The target was NACHT, LRR and PYD domains-containing protein 1b allele 4-like, from Polypterus senegalus.

Target sequence, possibly a single domain: MPHCSLSDCGLTSGCSSSLSSVLSSPHSQLTELILSINKLGDSGARQLHEGLRTPNCKLKTLWLQFNEVSESEKKNLRSLQEELNRTGRQVIISTEED

Starting binder: DSDAEESAEELADALAKAVVAAAKETGGRLTLRIRVFKDGKEYVKEVPADDEDELKEALREAFKLSDAMSRATFRLKRQ

The two are predicted to dock like this:
Amino acid sequence: MPHCSLSDCGLTSGCSSSLSSVLSSPHSQLTELILSINKLGDSGARQLHEGLRTPNCKLKTLWLQFNEVSESEKKNLRSLQEELNRTGRQVIISTEED
Amino acid sequence: DSDAEESAEELADALAKAVVAAAKETGGRLTLRIRVFKDGKEYVKEVPADDEDELKEALREAFKLSDAMSRATFRLKRQ
């Protein structure tokens, strides 16, 4: 299963639509995406949120620590994780920086 | 067979665009390190992050090698 790490690369929200497209592809086999220590912000987090909602998304773990994401958007991502798990997907969206 | 090839091409295309976008935003020299673990062997290739065509080619090959029985990892690194 493919694992993708783009950690600590200075990424901003400019690449998030392409990453969301990866998540939403019906043929994607990606199960882990590591984006820790970047600068995606709330805009980037929202775009990844939309990709994760895609029914064909097979991602099991998304790492978003240290991405300048607000507490409000972290709460939105936790709600998404709970929603996806209720629908039978086992997804971990990690945003805690402790 | 043909579905797997199309999947590799779609994923390679999307990831190459993401990597190129990251390189443009960063402004430094970035290299994508691609590692594929297959049949107890490790294949490593490093590709400049500003060459979308070379990225697509390398990623497509990596995803074809990393079918259901192997693993691929990708890391974008500064030089």
């Amino acid at each position: 299963m493919p694992h993708c790490s783009l950690s600590d690369c200075g990424l901003t929200s400019g690449c998030s639509s392409s990453l969301s497209s990866v998540l939403s592809s019906p043929h994607s086999q990606l199960t882990e995406l590591i984006l820790s220590i970047n600068k995606l912000g709330d805009s980037g987090a929202r775009q990844l949120h939309e990709g994760l909602r895609t029914p064909n998304c097979k991602l099991k773990t998304l790492w978003l620590q240290f991405n300048e994401v607000s507490e409000s958007e972290k709460k939105n991502l936790r709600s998404l994780q709970e929603e996806l798990n209720r629908t039978g997907r086992q997804v971990i969206i990690s945003t805690e920086e402790d | 067979d043909s579905d797997a090839e199309e999947s590799a091409e779609e994923l390679a295309d999307a990831l190459a665009k993401a990597v190129v976008a990251a390189a443009k935003e960063t402004g430094g020299r970035l290299t994508l390190r691609i590692r594929v673990f297959k049949d107890g062997k490790e294949y490593v290739k490093e590709v400049p992050a500003d060459d979308e065509d070379e990225l697509k080619e390398a990623l497509r090959e990596a995803f074809k090698l990393s079918d259901a029985m192997s693993r691929a990892t990708f890391r974008l690194k500064r030089q």

All structures and binding effects described here were computed, and none was measured.

## Mutant 1: E25L

Binding under E25L was predicted to be impaired. In the binder's first helix, Glu25 had both touched and hydrogen-bonded to target Thr12. Leucine kept the contact, but its side chain cannot hydrogen-bond, which may explain the loss. The starting binder remained the template, the best design so far.

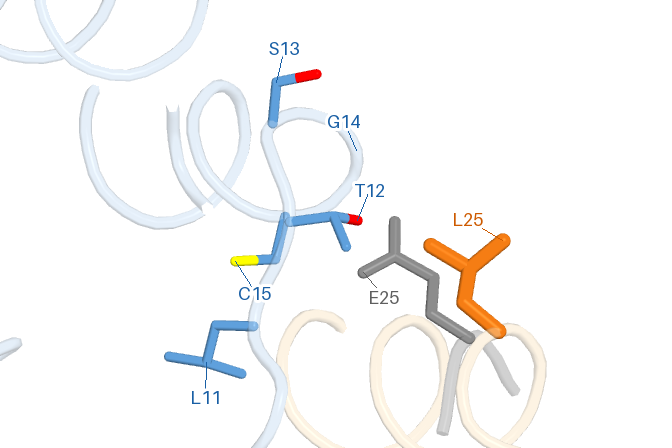
E25L, with the old side chain gray, the new one orange, and target residues including Thr12 and Cys15 blue. Dashes in these pictures mark polar contacts in a single prediction; some don't hold up in repeat predictions, and the text doesn't count them.

## Mutant 2: S7A

In a word, the prediction for S7A was neutral. Binder Ser7, in the first helix, had hydrogen-bonded to the backbone of target His27. Alanine gave up that bond but still rested against His27, suggesting that the hydroxyl contributed little overall. The template was unchanged.

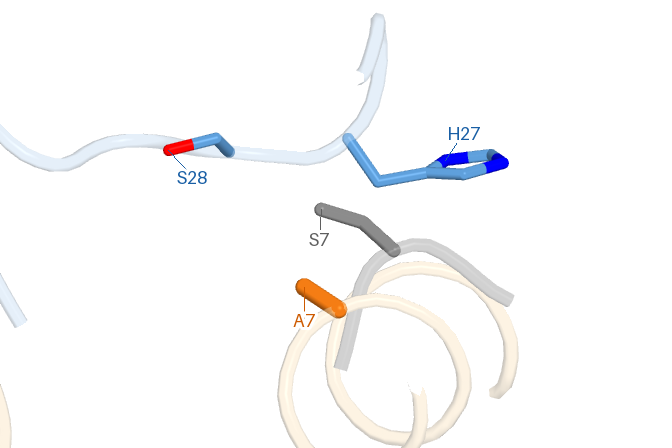
S7A beside target His27 and Ser28.

## Mutant 3: F74T

The computed effect of F74T on binding was severely detrimental. Phe74, in the binder's third strand, had packed against target Cys4 and paired backbones with Ser5. The mutant could not be placed reliably on the target, perhaps because small, polar threonine could not replace the ring's hydrophobic surface. Phe74 stayed.

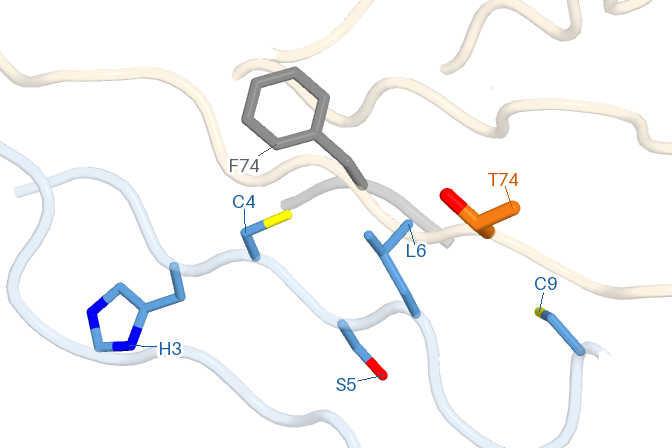
F74T laid onto the template's pose, near target Cys4, Ser5 and Leu6.

## Mutant 4: A14Q

With A14Q, the complex was expected to form less readily. Ala14, in the binder's first helix, had only grazed target Ser18 and Val22. The mutant's position was uncertain, so crowding of the target helix by the longer glutamine was only a possible explanation. Alanine was retained.

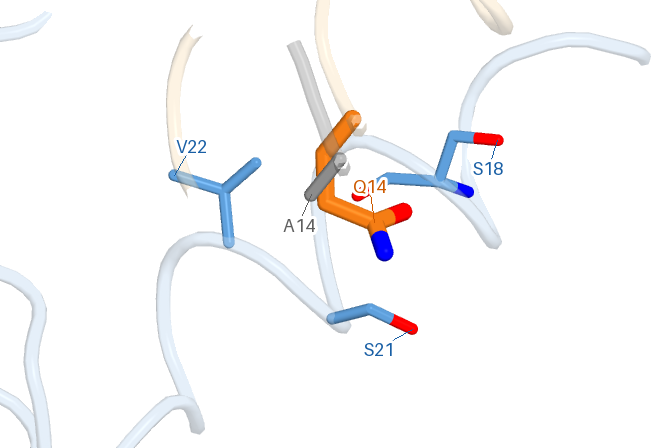
A14Q facing target Ser18, Ser21 and Val22.

## Mutant 5: L11M

L11M on the target was a probable wash, by prediction. In the binder's first helix, Leu11 had contacted target Val22, whereas methionine reached Ser28. Elsewhere, binder Ala18 met target Ser18, and binder Phe74 and Leu76 gained backbone hydrogen bonds to target His3 and Ser5, respectively. The flexible hydrophobic chain seemed to fit without adding any benefit, and leucine stayed.

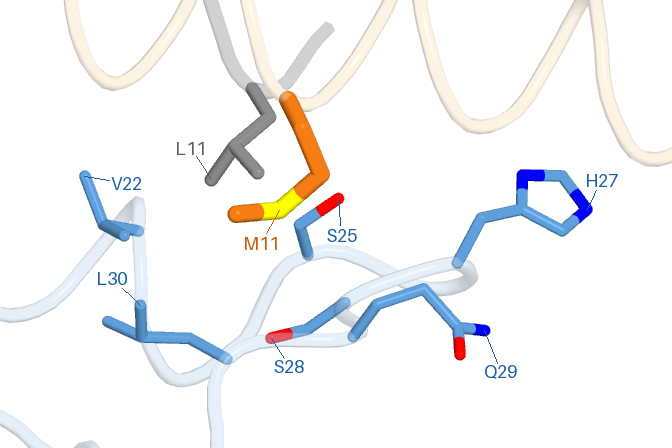
L11M among target Val22, Ser28 and Leu30.

## Mutant 6: S70I

Modelled binding was impaired under S70I. Ser70, in a binder loop, had no consistent partner on the target. Isoleucine made a backbone hydrogen bond with target Ser5, and binder Met69 met target His3, but binder Ser7 stopped packing against target His27. The bulkier residue may have shifted the binder unfavorably, and it was not kept.

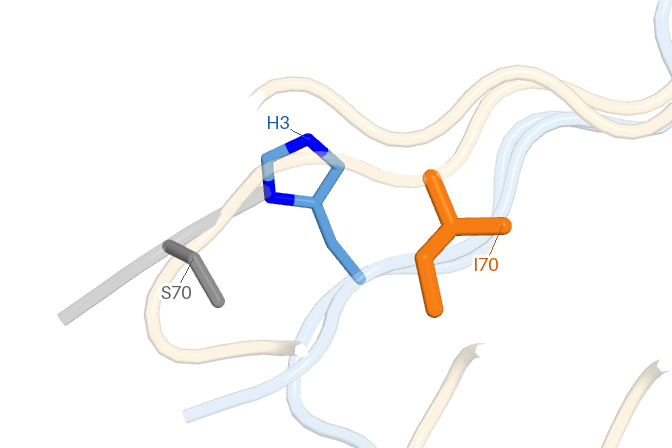
S70I near target His3, with the old binder laid onto the new pose.

## Mutant 7: F74W

One word summed up the prediction for F74W: worse. Binder Phe74 had sat against target Cys4 and Ser5, but no dependable arrangement emerged with tryptophan. Together with the threonine result, this suggested that the site needed a hydrophobic group of about phenylalanine's size. The template stood.

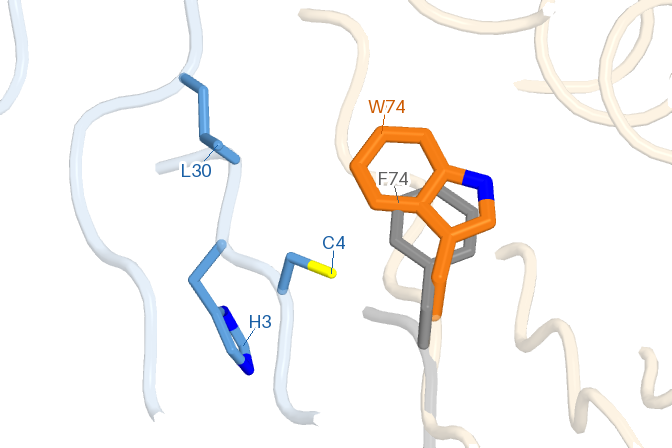
F74W near target His3, Cys4 and Leu30.

## Mutant 8: S7G

The predicted effect of S7G on binding was favorable. Glycine lost serine's hydrogen bond and only brushed target His27 and Ser28, but binder Asp3 gained a hydrogen bond to His27. Since alanine had been neutral here, removing the side chain entirely may have provided room or flexibility for that new interaction. This mutant became the template.

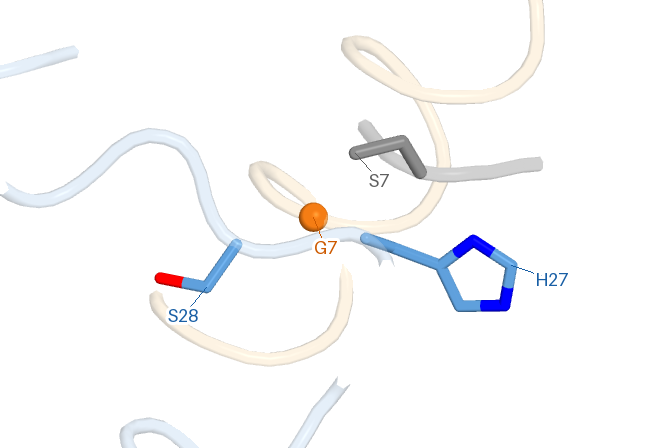
S7G next to target His27 and Ser28.

## Mutant 9: V19M

After V19M, the complex was expected to form as readily as before. Val19, in the binder's first helix, had made no lasting target contact. The longer methionine just reached target Leu6, while binder Leu11 gained packing against target Leu30. These additions apparently mattered little, and valine stayed.

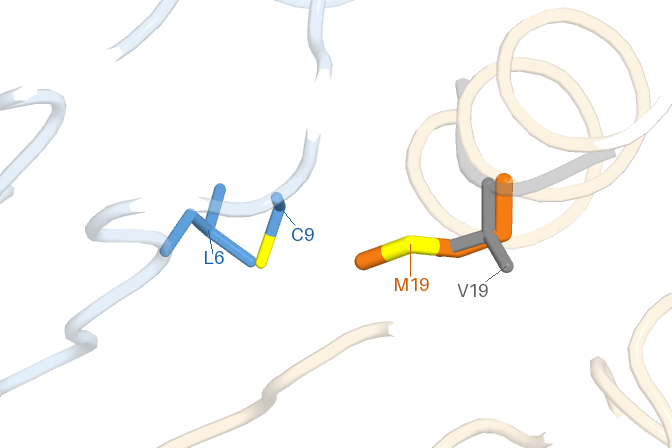
V19M near target Leu6 and Cys9.

## Mutant 10: A68P

For A68P, the computed verdict was a probable improvement. In the binder loop before the third strand, alanine and proline alike only skimmed target Pro2 and His3, but binder Ser70 now packed against target Met1. Proline restricts the backbone, so it may have helped indirectly by holding the loop in a useful shape. A68P joined the template.

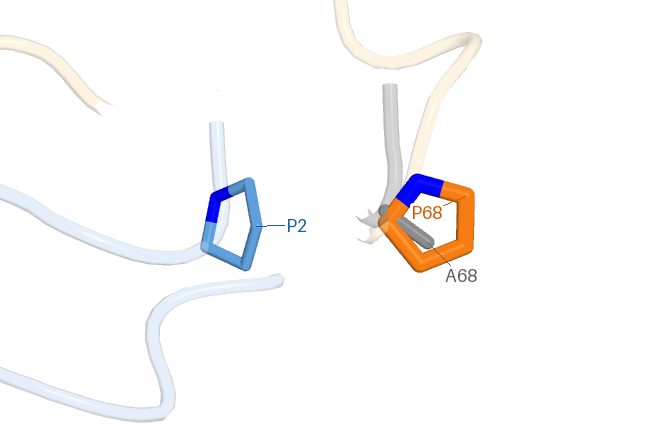
A68P beside target Pro2.

## Mutant 11: L76Q

Binding under L76Q was predicted to be greatly impaired. Both residues, in the binder's third strand, contacted target Cys9, but a polar amide probably suited that largely nonpolar partner poorly. The binder's first helix also changed partners: Glu10 replaced Asp3 in bonding to target His27, Ala14 moved from target Ser18 to Val22, and Leu15 from target Leu6 to Cys4. Leu76 was retained.

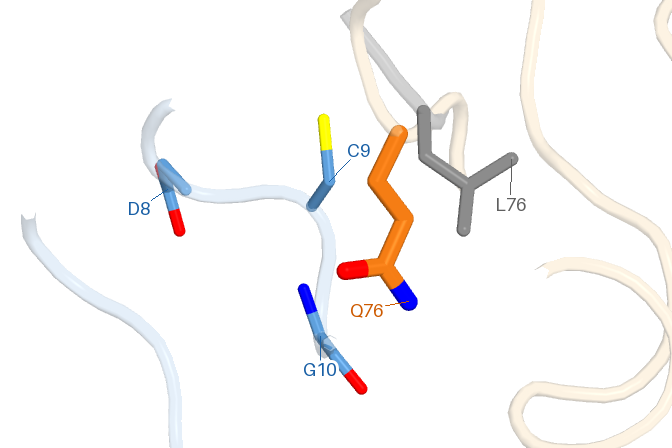
L76Q alongside target Asp8, Cys9 and Gly10.

## Mutant 12: L15I and R75K

In a word, L15I with R75K was predicted to be better. In the binder's first helix, isoleucine packed against target Leu6 as leucine had. In its third strand, lysine lost arginine's faint contact with target Cys9. The contacts did not explain the gain, and neither mutation could be credited alone. Both entered the template.

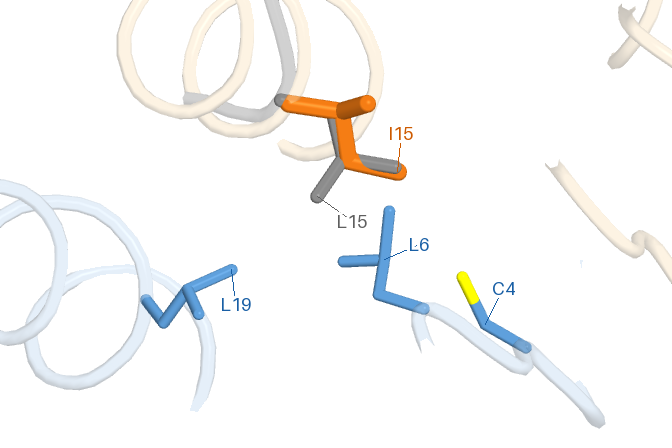
L15I among target Cys4, Leu6 and Leu19.

## Mutant 13: L11I

The modelled effect of L11I on binding was strongly detrimental. By now, binder Leu11 bridged target Met1, Val22 and Leu30, and isoleucine kept only Val22. Packing was also lost between binder Asp3 and target His27, and between binder Ser70 and target Met1. Because methionine had been tolerated earlier, branching close to the backbone was the likely problem. Leucine stayed.

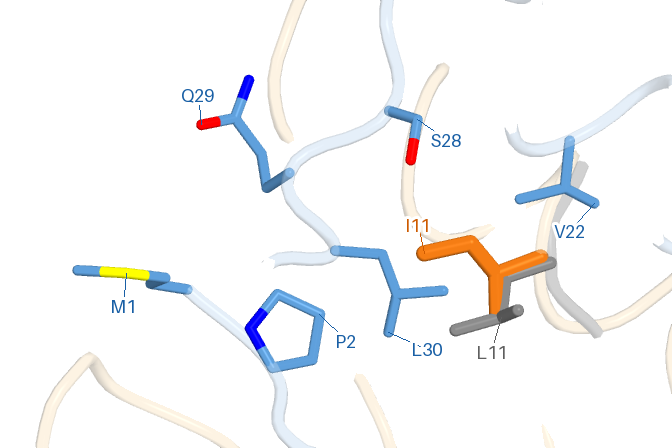
L11I among target Met1, Val22 and Leu30.

## Mutant 14: R71L

With R71L, the complex was predicted to form about as readily. Arg71, in the binder's third strand, had touched target His3 and made a salt bridge with Glu32. Leucine instead lay across target His3, Cys4, Ser5 and Ile34. Binder Pro68 settled against target Pro2, while binder Val36, Ser66 and Ser70 lost their packing with target Met1. Gains and losses seemingly cancelled, and arginine remained.

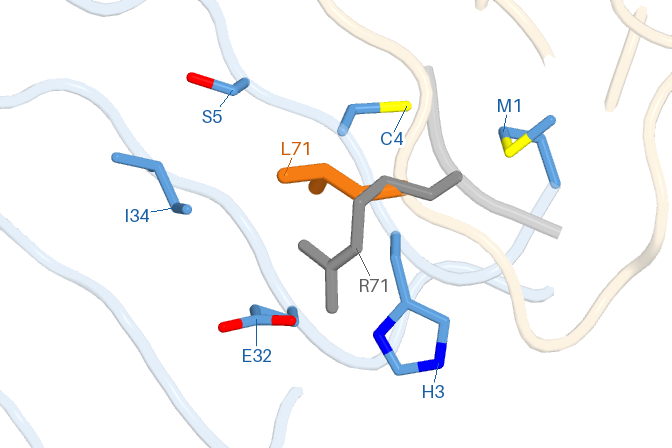
R71L near target His3, Ser5, Glu32 and Ile34.

## Mutant 15: I15V

I15V came out of the calculation as a probable wash. The smaller valine still reached target Leu6, although binder Asp3 no longer packed against target His27, nor binder Val36 and Ser66 against target Met1. Keeping a hydrophobic contact with Leu6 may have sufficed. The template kept isoleucine.

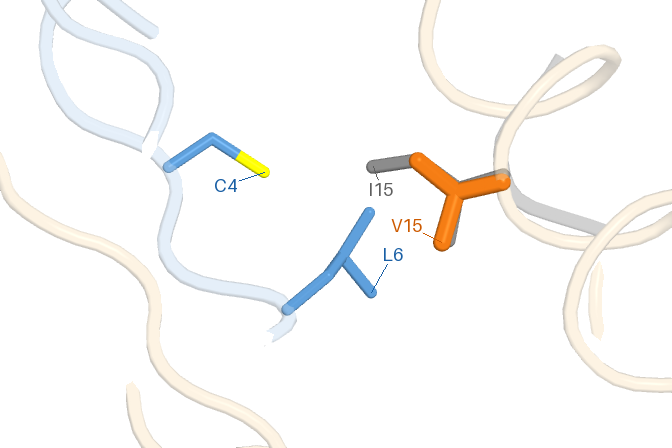
I15V beside target Cys4 and Leu6.

## Mutant 16: A22N

Predicted binding was impaired under A22N. Ala22, in the binder's first helix, had rested on target Leu11. Asparagine instead touched target Gly10 and hydrogen-bonded to the backbone of Cys9. The new bond probably failed to repay the lost nonpolar contact and the cost of stripping water from an amide. Alanine stayed.

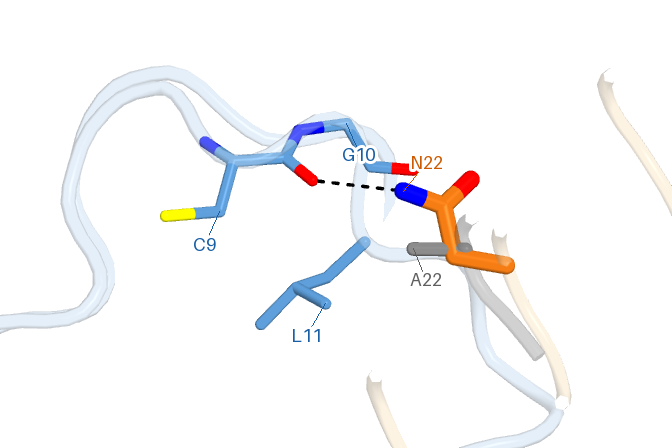
A22N near target Cys9, Gly10 and Leu11.

## Mutant 17: A14Y

Put briefly, the prediction for A14Y was much worse. Binder Ala14 now sat against target Ser18, whereas tyrosine contacted Ser21 and Val22. Binder Leu11 lost target Met1 and Leu30, and binder Asp3 lost its packing with target His27. As with glutamine, a large side chain may have wedged the helices apart. The mutation was dropped.

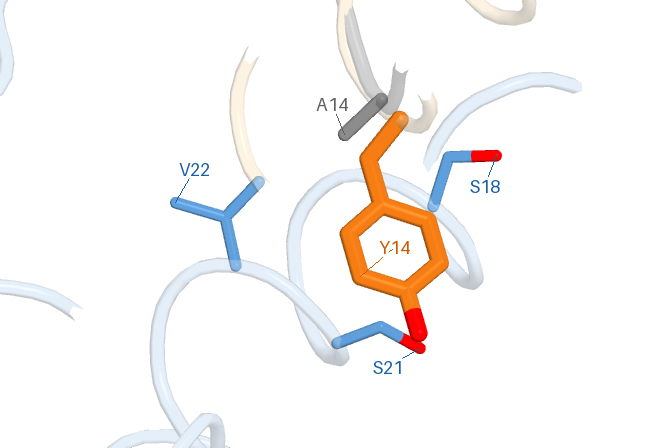
A14Y facing target Ser18, Ser21 and Val22.

## Mutant 18: S70L

The computed effect of S70L on binding was highly detrimental. In this template, binder Ser70 packed against target Met1 and Pro2 and made a backbone hydrogen bond to His3. Leucine scarcely reached any of them, and binder Val36 also lost target Met1. Like the isoleucine result, this suggested that the loop accommodated hydrophobic bulk poorly. Serine stayed.

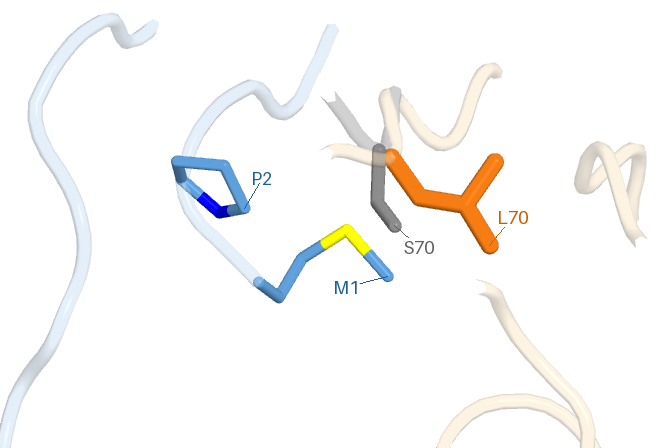
S70L beside target Met1 and Pro2.

## The final design and the target's preferences

The best design was mutant 12, which carried S7G, L15I, A68P and R75K. It was predicted to bind far better than the starting binder, and its interface was modelled with confidence.

Final binder: DSDAEEGAEELADAIAKAVVAAAKETGGRLTLRIRVFKDGKEYVKEVPADDEDELKEALREAFKLSDPMSRATFKLKRQ

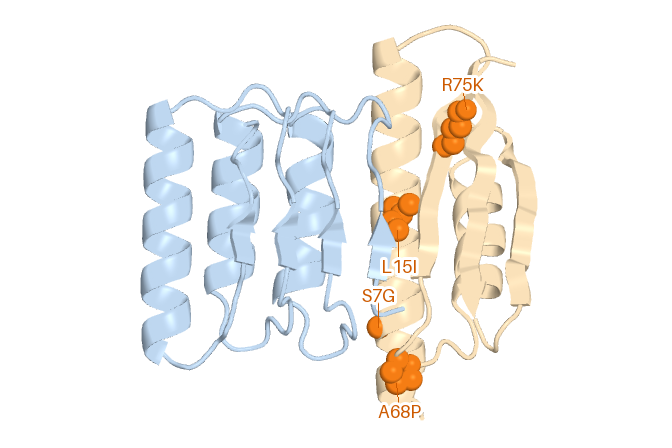
The whole final complex, with the target pale blue, the binder pale orange, and side chains that differ from the start as orange spheres.

The predictions favored a binder that gripped the target with a strand and a helix. Along the strand, binder Ala72 and Phe74 paired with the target backbone around His3 and Ser5. Phenylalanine suited position 74, against target Cys4 and Leu6, and nonpolar leucine suited position 76, against target Cys9. Position 71 accepted either a salt-bridging arginine or a hydrophobic leucine. In the preceding loop, proline at 68 and a small serine at 70 were favored near the target's first residues.

Along the binder helix, the predictions favored glycine at 7, near target His27, and leucine or methionine at 11. Position 15 took isoleucine or valine against target Leu6, although the gain over leucine appeared only together with R75K. Small alanines suited 14 and 22, and glutamate outperformed leucine at 25, beside target Thr12. Binder Asp3 and Glu10 supplied hydrogen bonds to target His27 and Ser25 but were never mutated.

The predictions argued against large side chains at binder positions 14 and 70, isoleucine at 11, polar amides at 22 and 76, and either threonine or tryptophan in place of Phe74.